# Refining a minibinder, side chain by side chain

Our target is a relaxase/mobilization nuclease domain-containing protein from Eubacteriales.

Here is the target sequence, possibly a single domain: MAVNKTINKRTNTHGAMRNCIEYVLRQDKTSELLTYVTGPYCHNEINYDLVYRTFLEEKKMWNKDTGRMYAHNIISWHKDEQITPEQAFEFGKEFAENWFSGFQTLVAVHKDKDHIHCHLVTNSVSYEDGRK

And here is our 90-residue starting minibinder: MDRDSLIDAIYEKLKAALGGRDRAYAERFLAYVKKRLRDTSDDTLREILAILDSNDDDWLDYWSLIKLVFEVMAILFRSRFGKKDKKKKS

The two are predicted to dock like this:
Amino acid sequence: MAVNKTINKRTNTHGAMRNCIEYVLRQDKTSELLTYVTGPYCHNEINYDLVYRTFLEEKKMWNKDTGRMYAHNIISWHKDEQITPEQAFEFGKEFAENWFSGFQTLVAVHKDKDHIHCHLVTNSVSYEDGRK
Amino acid sequence: MDRDSLIDAIYEKLKAALGGRDRAYAERFLAYVKKRLRDTSDDTLREILAILDSNDDDWLDYWSLIKLVFEVMAILFRSRFGKKDKKKKS
């Protein structure tokens, strides 16, 4: 059974958001084919600087650049659950599109020795109406 | 309990759990879930209802709510995914 873990960082700042996005996208275990951003602003390529700036510009557009900057969730499957990275990616996209509807979410799949992890990094400000 | 009653019970419990979310968002998400429930076997519906019943407190903090929603969606995804993807992936 898949397990969701929400990462609660004590400092949830612009720098923490940038570092989180960079970590999630620049891991050696991340396949470029298994990365995706929900929402309207990441269309041509996915790199950490573009994703970070897109999240920041959304906050600036709505003038809500305070408080928590992002949420980080990791969905993990043990190797015995016989899920492929592609299946994990599809679930991560579906979860983000339906639970975090209206918020940009970076979805990236990592694989380690015993687990497949789907990282979800979600902007704290909605691109639809600026809600948090 | 018949199938329609199972679906209605699941829907109402999720609706109560989502009471702290934006109304338009909650309605969109609940519509998505109800559609998935209609394609779900009776045994899976009972599994989902049991999970929701074990979390009978209607107001949940954000993290408890996302954990509950995640578990429900994972079960719905596994049910649909196992049947469909195994046939497509050899």

Every structure and binding effect here is a computed prediction, presumably a reasonable guess, and none is measured.

## Round 1: Arg28Leu/Phe81Leu

So, Arg28Leu/Phe81Leu versus the parent sequence, meaning our best binder so far: the variant is predicted to bind more weakly. Arg28, on the binder's helix 2, has a hydrogen bond to target Ser101 and a salt bridge to target Glu128. Phe81, on its helix 4, rests against target Gln87. With leucine at both positions, the binder cannot be placed reliably. Losing arginine's polar contacts is a plausible cause, but we cannot separate the two replacements. We keep the starting sequence.

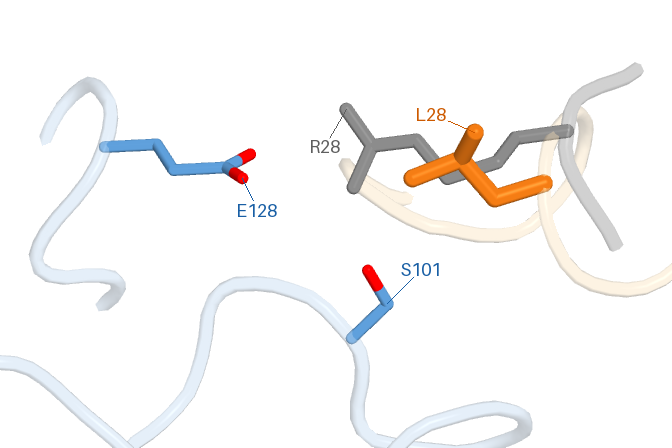
Arg28Leu, overlaid on the parent's pose near target Ser101 and Glu128, with the old side chain gray, the new one orange and target residues blue. Here and below, any dashes link polar atoms that lie close in one sampled model; only those that persist from model to model count as bonds in the text.

## Round 2: Ile66Thr

Following Ile66Thr, the modelled complex is far more stable. The isoleucine, on helix 4, sits against target Phe95 and Trp99. Threonine only brushes those rings, along with target Asn4, Thr6 and Asn73. Such light contacts hardly explain so large a gain, though a smaller, polar side chain may suit this border between aromatic and polar surface. This variant becomes the parent sequence.

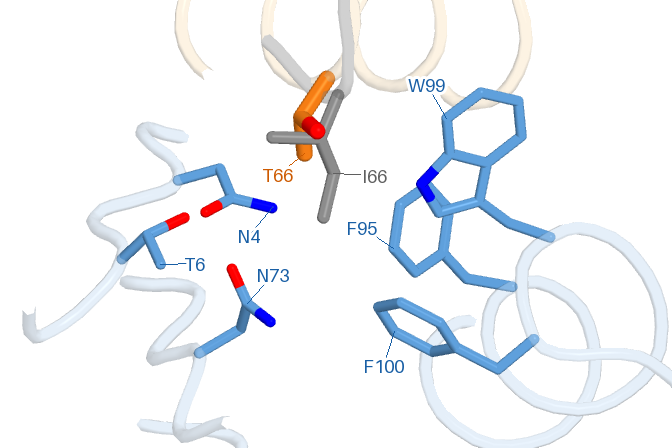
Ile66Thr among target Asn4, Thr6, Asn73, Phe95, Trp99 and Phe100.

## Round 3: Lys67Ser/Met73Tyr

The Lys67Ser/Met73Tyr variant is expected to bind far worse. On helix 4, Lys67 has no lasting contact with the target, while Met73 nestles against target Phe91, Glu94 and Phe95. The variant has no convincing bound arrangement. Perhaps a rigid tyrosine cannot fit where flexible methionine does, although serine, a poor helix former, could also contribute. We take neither forward.

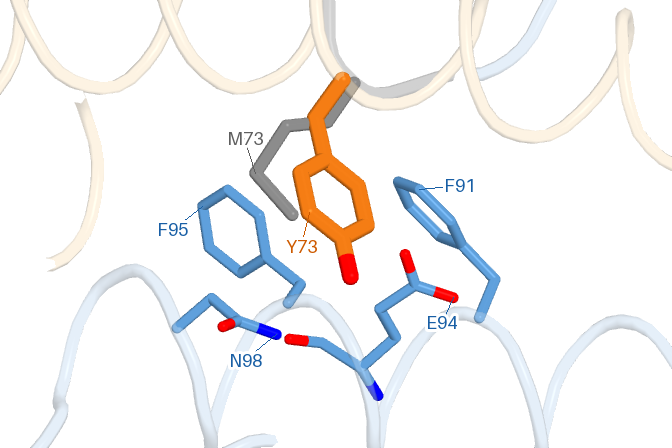
Met73Tyr, overlaid on the parent's pose, with target Phe91, Glu94, Phe95 and Asn98.

## Round 4: Val69Ile

Now, Val69Ile versus the parent sequence: the two are predicted to bind about equally. Either side chain reaches from helix 4 to target Trp99. There seems to be room for the extra carbon but little to gain from it, so valine stays.

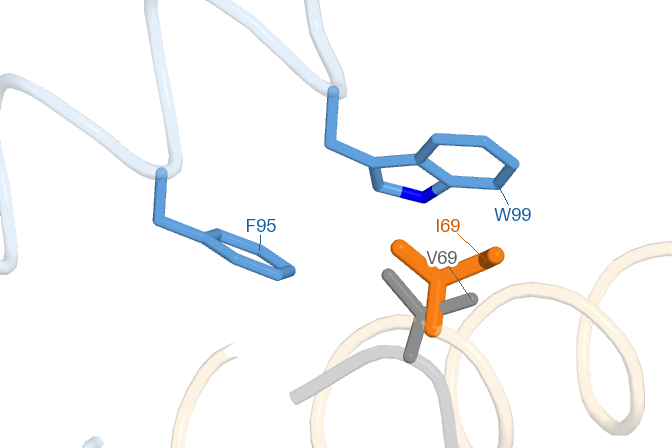
Val69Ile beside target Phe95 and Trp99.

## Round 5: Phe29Tyr

With Phe29Tyr, the computed complex is far less stable. Phe29, on the binder's helix 2, lies against target Asn98 and Trp99. We add only a hydroxyl, yet the binder's placement becomes uncertain. That suggests a closely fitted site, where a hydroxyl may lack space or a hydrogen-bond partner. We keep phenylalanine.

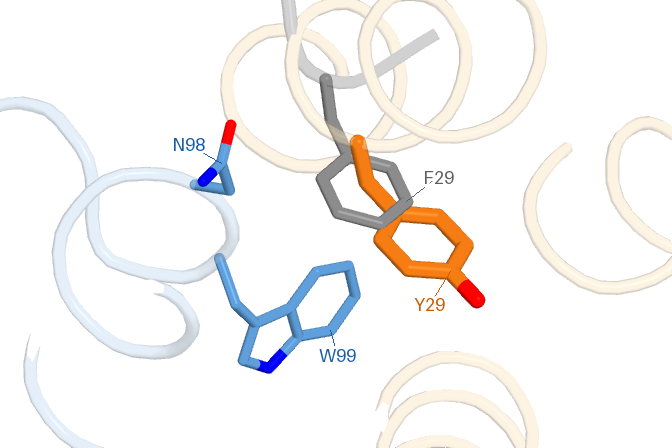
Phe29Tyr beside target Asn98 and Trp99.

## Round 6: Arg21Trp/Leu65Ile

The Arg21Trp/Leu65Ile variant probably binds worse, according to the prediction. The binder's Arg21, in a loop, and Leu65, on helix 4, both lean on target Trp99, and so do their replacements. The contacts alone therefore don't explain the loss. Either the bulky ring or isoleucine's branch near the backbone might spoil the fit. The parent sequence stands.

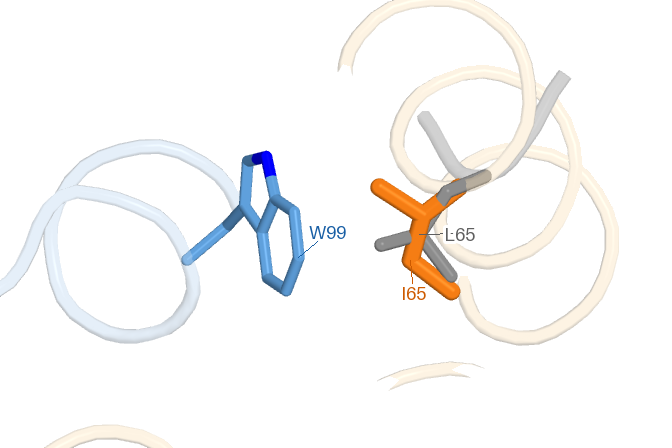
Leu65Ile beside target Trp99.

## Round 7: Asp22Ser/Leu65Ile

Set Asp22Ser/Leu65Ile against the parent sequence, and predicted binding is weaker. The binder's loop residue Asp22 grazes target Arg131, and serine gives up that touch along with the negative charge. Position 65 still meets target Trp99. Because Leu65Ile appears in both this round and the previous one, we may suspect that leucine's shape matters, but neither round isolates it. We leave both replacements behind.

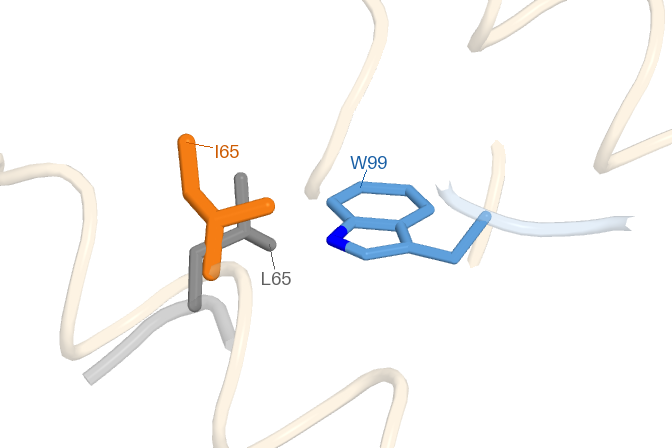
Leu65Ile in this variant, with target Trp99.

## Round 8: Phe29Ile

Following Phe29Ile, the complex is predicted to be much less stable. Where phenylalanine covers target Asn98 and Trp99, isoleucine leaves us without a trustworthy bound structure. So being hydrophobic is apparently not enough. Taken with the tyrosine result, this suggests that the site favors a flat, wholly nonpolar ring. Phe29 stays in the binder.

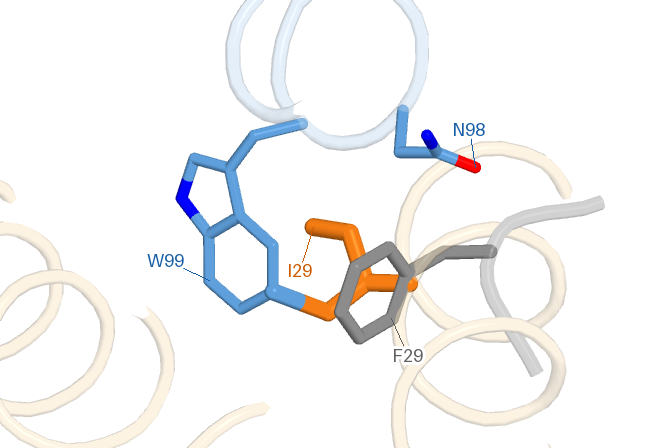
Phe29Ile beside target Asn98 and Trp99.

## Round 9: Phe29Val/Phe70Asp

The Phe29Val/Phe70Asp variant is expected to bind far worse. The binder again loses the ring facing target Asn98 and Trp99. It also loses Phe70, on helix 4, which spans target Ala2, Val3, Asn4, Ile75, Phe91 and Phe95. No dependable binding geometry emerges. Burying a charge in that largely nonpolar patch should be costly, but the replacement at 29 might account for the result by itself. We discard the pair.

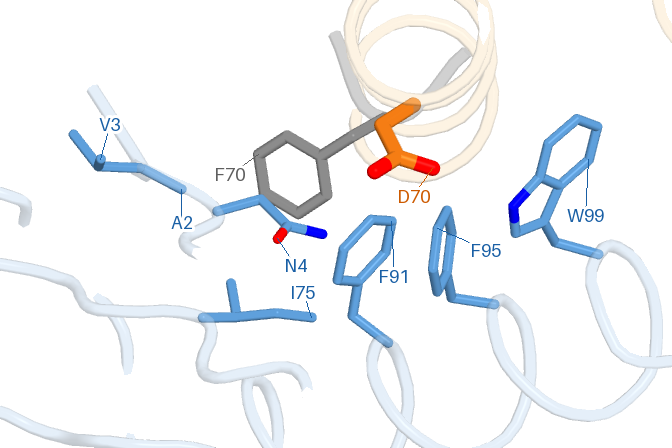
Phe70Asp, overlaid on the parent's pose, with target Ala2, Val3, Asn4, Ile75, Phe91, Phe95 and Trp99.

## Round 10: Val69Ala

So, Val69Ala versus the parent sequence: the variant is modelled as the weaker binder. Alanine still contacts target Trp99, but presumably covers less of the ring. Remember that isoleucine makes little difference here, so the position seems to need at least valine's bulk. We keep valine.

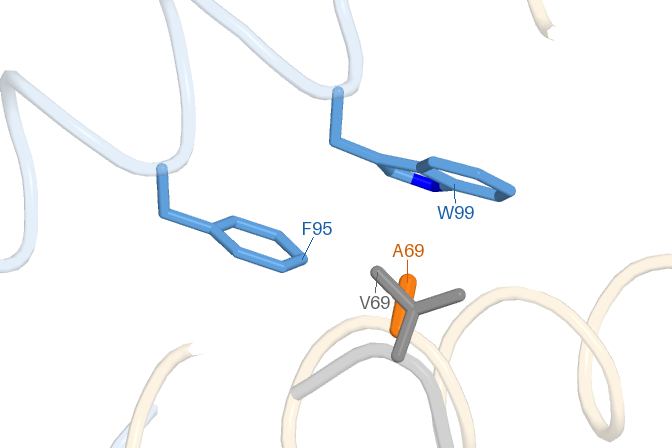
Val69Ala beside target Phe95 and Trp99.

## Round 11: Leu18Asn

After Leu18Asn, the computed complex is far less stable. Leu18 reaches from the binder's helix 1 to target Trp99, and with asparagine we cannot say where the binder sits. The two side chains are similar in size, so polarity is the likelier problem, either against the tryptophan or within the binder's own fold. Leucine remains.

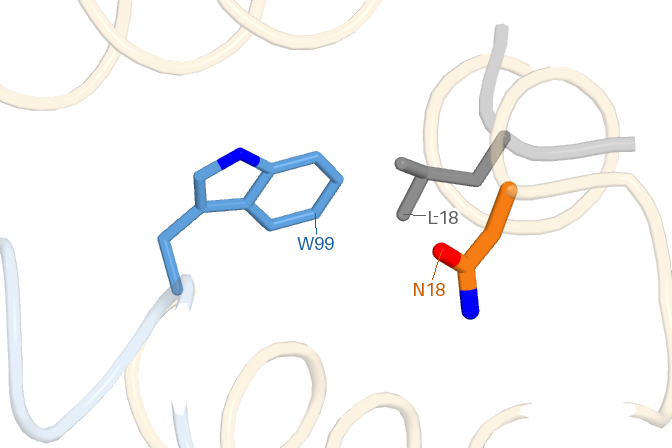
Leu18Asn beside target Trp99.

## Round 12: Trp63Ala

The Trp63Ala variant probably binds better, the prediction says. The tryptophan, on helix 4, rests on target Thr6, whereas alanine makes no persistent contact. Elsewhere, binder Tyr25 gains a hydrogen bond to target Asp129. Why would giving up a contact help? Perhaps the large ring hinders the seating of the binder, or alanine steadies the helix. We have a new parent sequence.

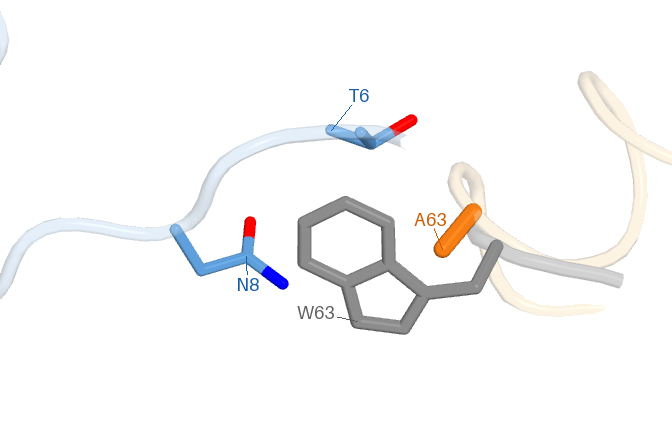
Trp63Ala near target Thr6 and Asn8.

## Round 13: Phe70Val/Ala74Met

Compare Phe70Val/Ala74Met with the parent sequence, and the variant is predicted to bind more tightly. These positions lie one turn apart on helix 4. Valine at 70 lets go of target Ala2 and Val3 but keeps Asn4, Ile75, Phe91 and Phe95. At 74, alanine scarcely reaches target Phe91, while methionine settles against it and extends to target Trp77 and Ile83.

The rest of the interface shifts too. Binder Tyr62 and Lys67 pick up target Thr6 and Asn4, respectively. Binder Tyr25 loses hydrogen bonds to target Ser126 and Glu128, binder Asp22 leaves target Arg131, and binder Arg28 comes close to that same positive charge. Moving bulk along the helix may fill the hydrophobic patch better, but the credit belongs to the pair, and we carry both forward.

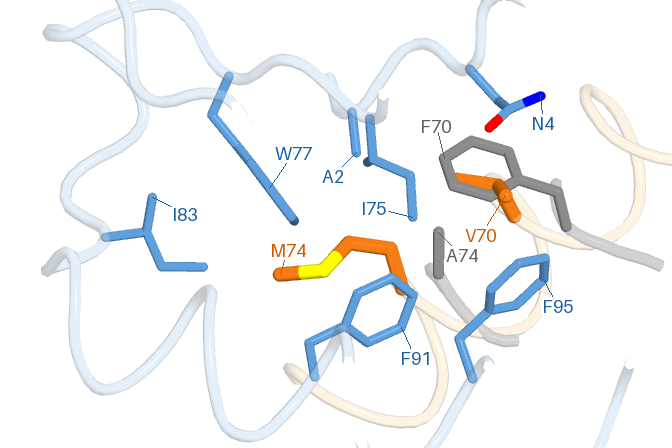
Phe70Val/Ala74Met with target Ala2, Asn4, Ile75, Trp77, Ile83, Phe91 and Phe95.

## Round 14: Ala63Thr/Phe77Tyr

Following Ala63Thr/Phe77Tyr, the modelled complex is about as stable as before. Binder Ala63 now skims target Thr6, and threonine adds only a light touch on target Asn8. Further along helix 4, Phe77 lies against target Glu90 and Phe91. Tyrosine keeps the latter but trades the former for target Gln87, hydrogen bonding to its backbone. Binder Arg28 also moves away from target Arg131. With no clear net gain, the parent sequence stays.

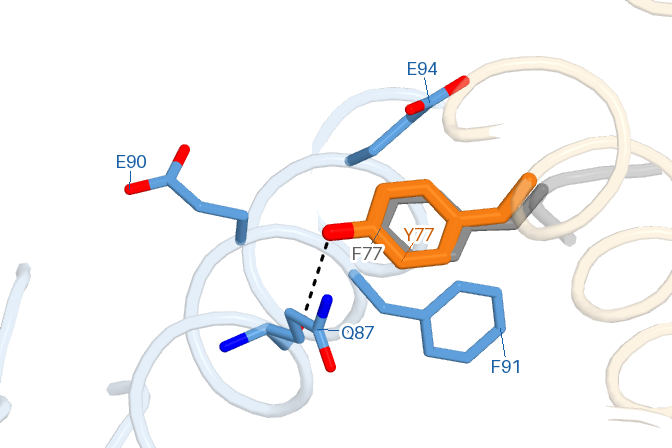
Phe77Tyr with target Gln87, Glu90, Phe91 and Glu94.

## Round 15: Phe77Tyr

On its own, Phe77Tyr is expected to leave binding about the same. The tyrosine again contacts target Gln87 and Phe91 and makes the backbone hydrogen bond, giving up target Glu90, while binder Tyr62 loses target Thr6. A new hydrogen bond may merely repay the cost of taking its partners out of water. By comparison with the previous round, threonine at 63 looks roughly neutral too. We keep phenylalanine.

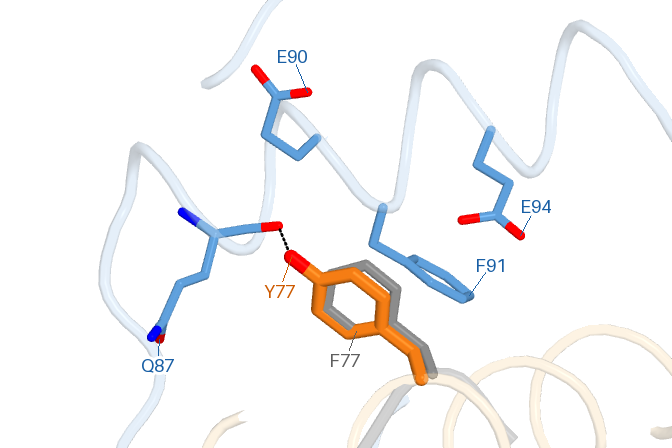
Phe77Tyr as a single replacement, with target Gln87, Glu90, Phe91 and Glu94.

## Round 16: Ala63Ser/Phe77Met

Now, Ala63Ser/Phe77Met versus the parent sequence: computed binding is weaker. Serine loses alanine's faint touch on target Thr6. Methionine keeps target Phe91 but meets target Glu94 in place of Glu90. Since tyrosine is tolerated at binder position 77, an aromatic ring may matter there, although serine could also be weakening the helix. We adopt neither.

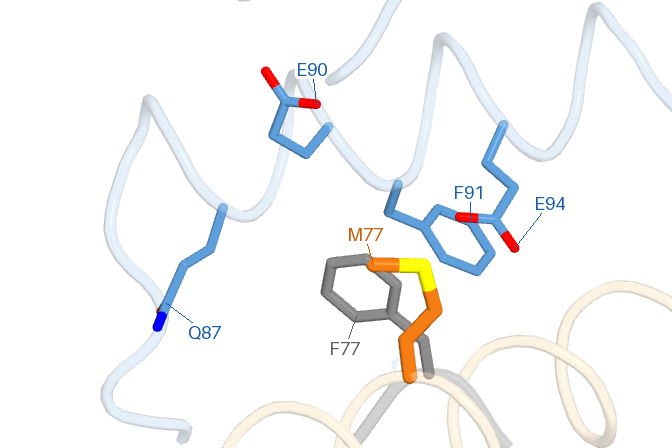
Phe77Met with target Gln87, Glu90, Phe91 and Glu94.

## Round 17: Ala24Arg

With Ala24Arg, the complex is predicted to be about equally stable. Alanine, on helix 2, has no regular partner on the target, and arginine brings a like charge near target Arg131. Meanwhile, binder Arg28 moves away from that residue, binder Asp22 forms a salt bridge with it, and binder Tyr25 gains hydrogen bonds to target Ser126 and Asp129. The gains and costs may simply cancel. The parent sequence is unchanged.

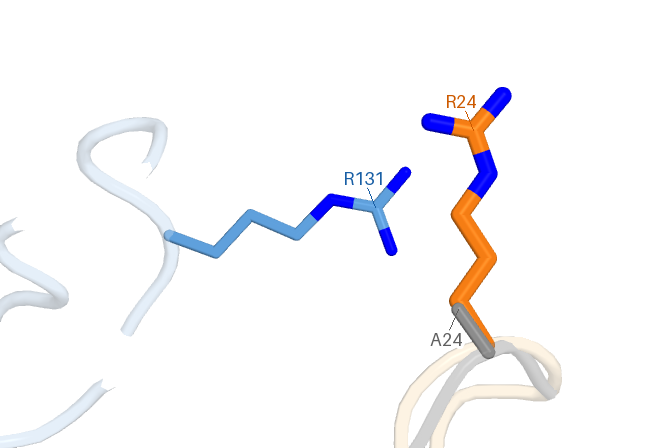
Ala24Arg near target Arg131.

## The resulting design

Our best design carries Trp63Ala/Ile66Thr/Phe70Val/Ala74Met, all on helix 4. It is predicted to bind far better than the starting minibinder, and its interface is modelled with confidence.

Here is its sequence: MDRDSLIDAIYEKLKAALGGRDRAYAERFLAYVKKRLRDTSDDTLREILAILDSNDDDWLDYASLTKLVVEVMMILFRSRFGKKDKKKKS

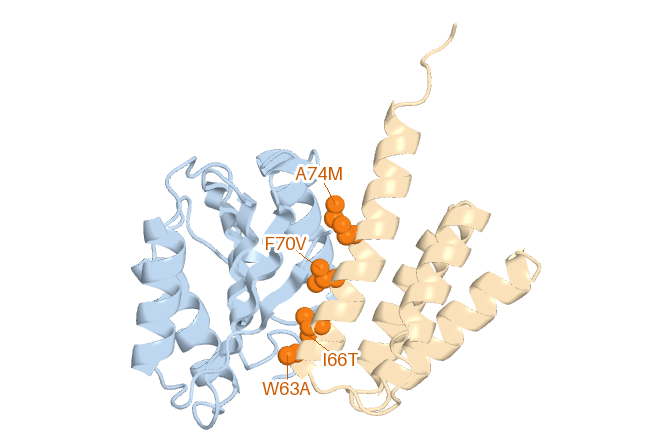
The whole final complex, with the target pale blue, the binder pale orange and the side chains that differ from the start as orange spheres.

## What this target wants from a binder

So what do the predictions favor? First, a snug, mostly nonpolar collar around target Trp99, built from binder Leu18, Phe29, Leu65 and Val69, with Arg21 alongside, hydrogen bonding to the tryptophan's backbone. Among the residues tried, they favor leucine at 18, phenylalanine at 29, valine or isoleucine at 69 and, less certainly, leucine at 65.

Second, they favor a hydrophobic face on helix 4 over target Phe91, Phe95 and their neighbors. The binder supplies Val70 paired with Met74, a flexible Met73, and phenylalanine or tyrosine at 77. Near target Asn4 and Thr6, modest side chains do better, with alanine at binder position 63 and threonine at 66.

Around the edge, the design keeps salt bridges from binder Arg28 to target Glu128 and from binder Arg80 to target Glu94, plus hydrogen bonds from binder Tyr25 and Tyr32, though no round isolates their value.

Finally, the predictions argue against polarity at binder position 18, altering the ring at 29, shrinking 69 and placing tryptophan at 63. Leucine at 28 or 81, aspartate at 70, tyrosine at 73 and methionine at 77 are suspect too, but there our evidence comes only from paired replacements.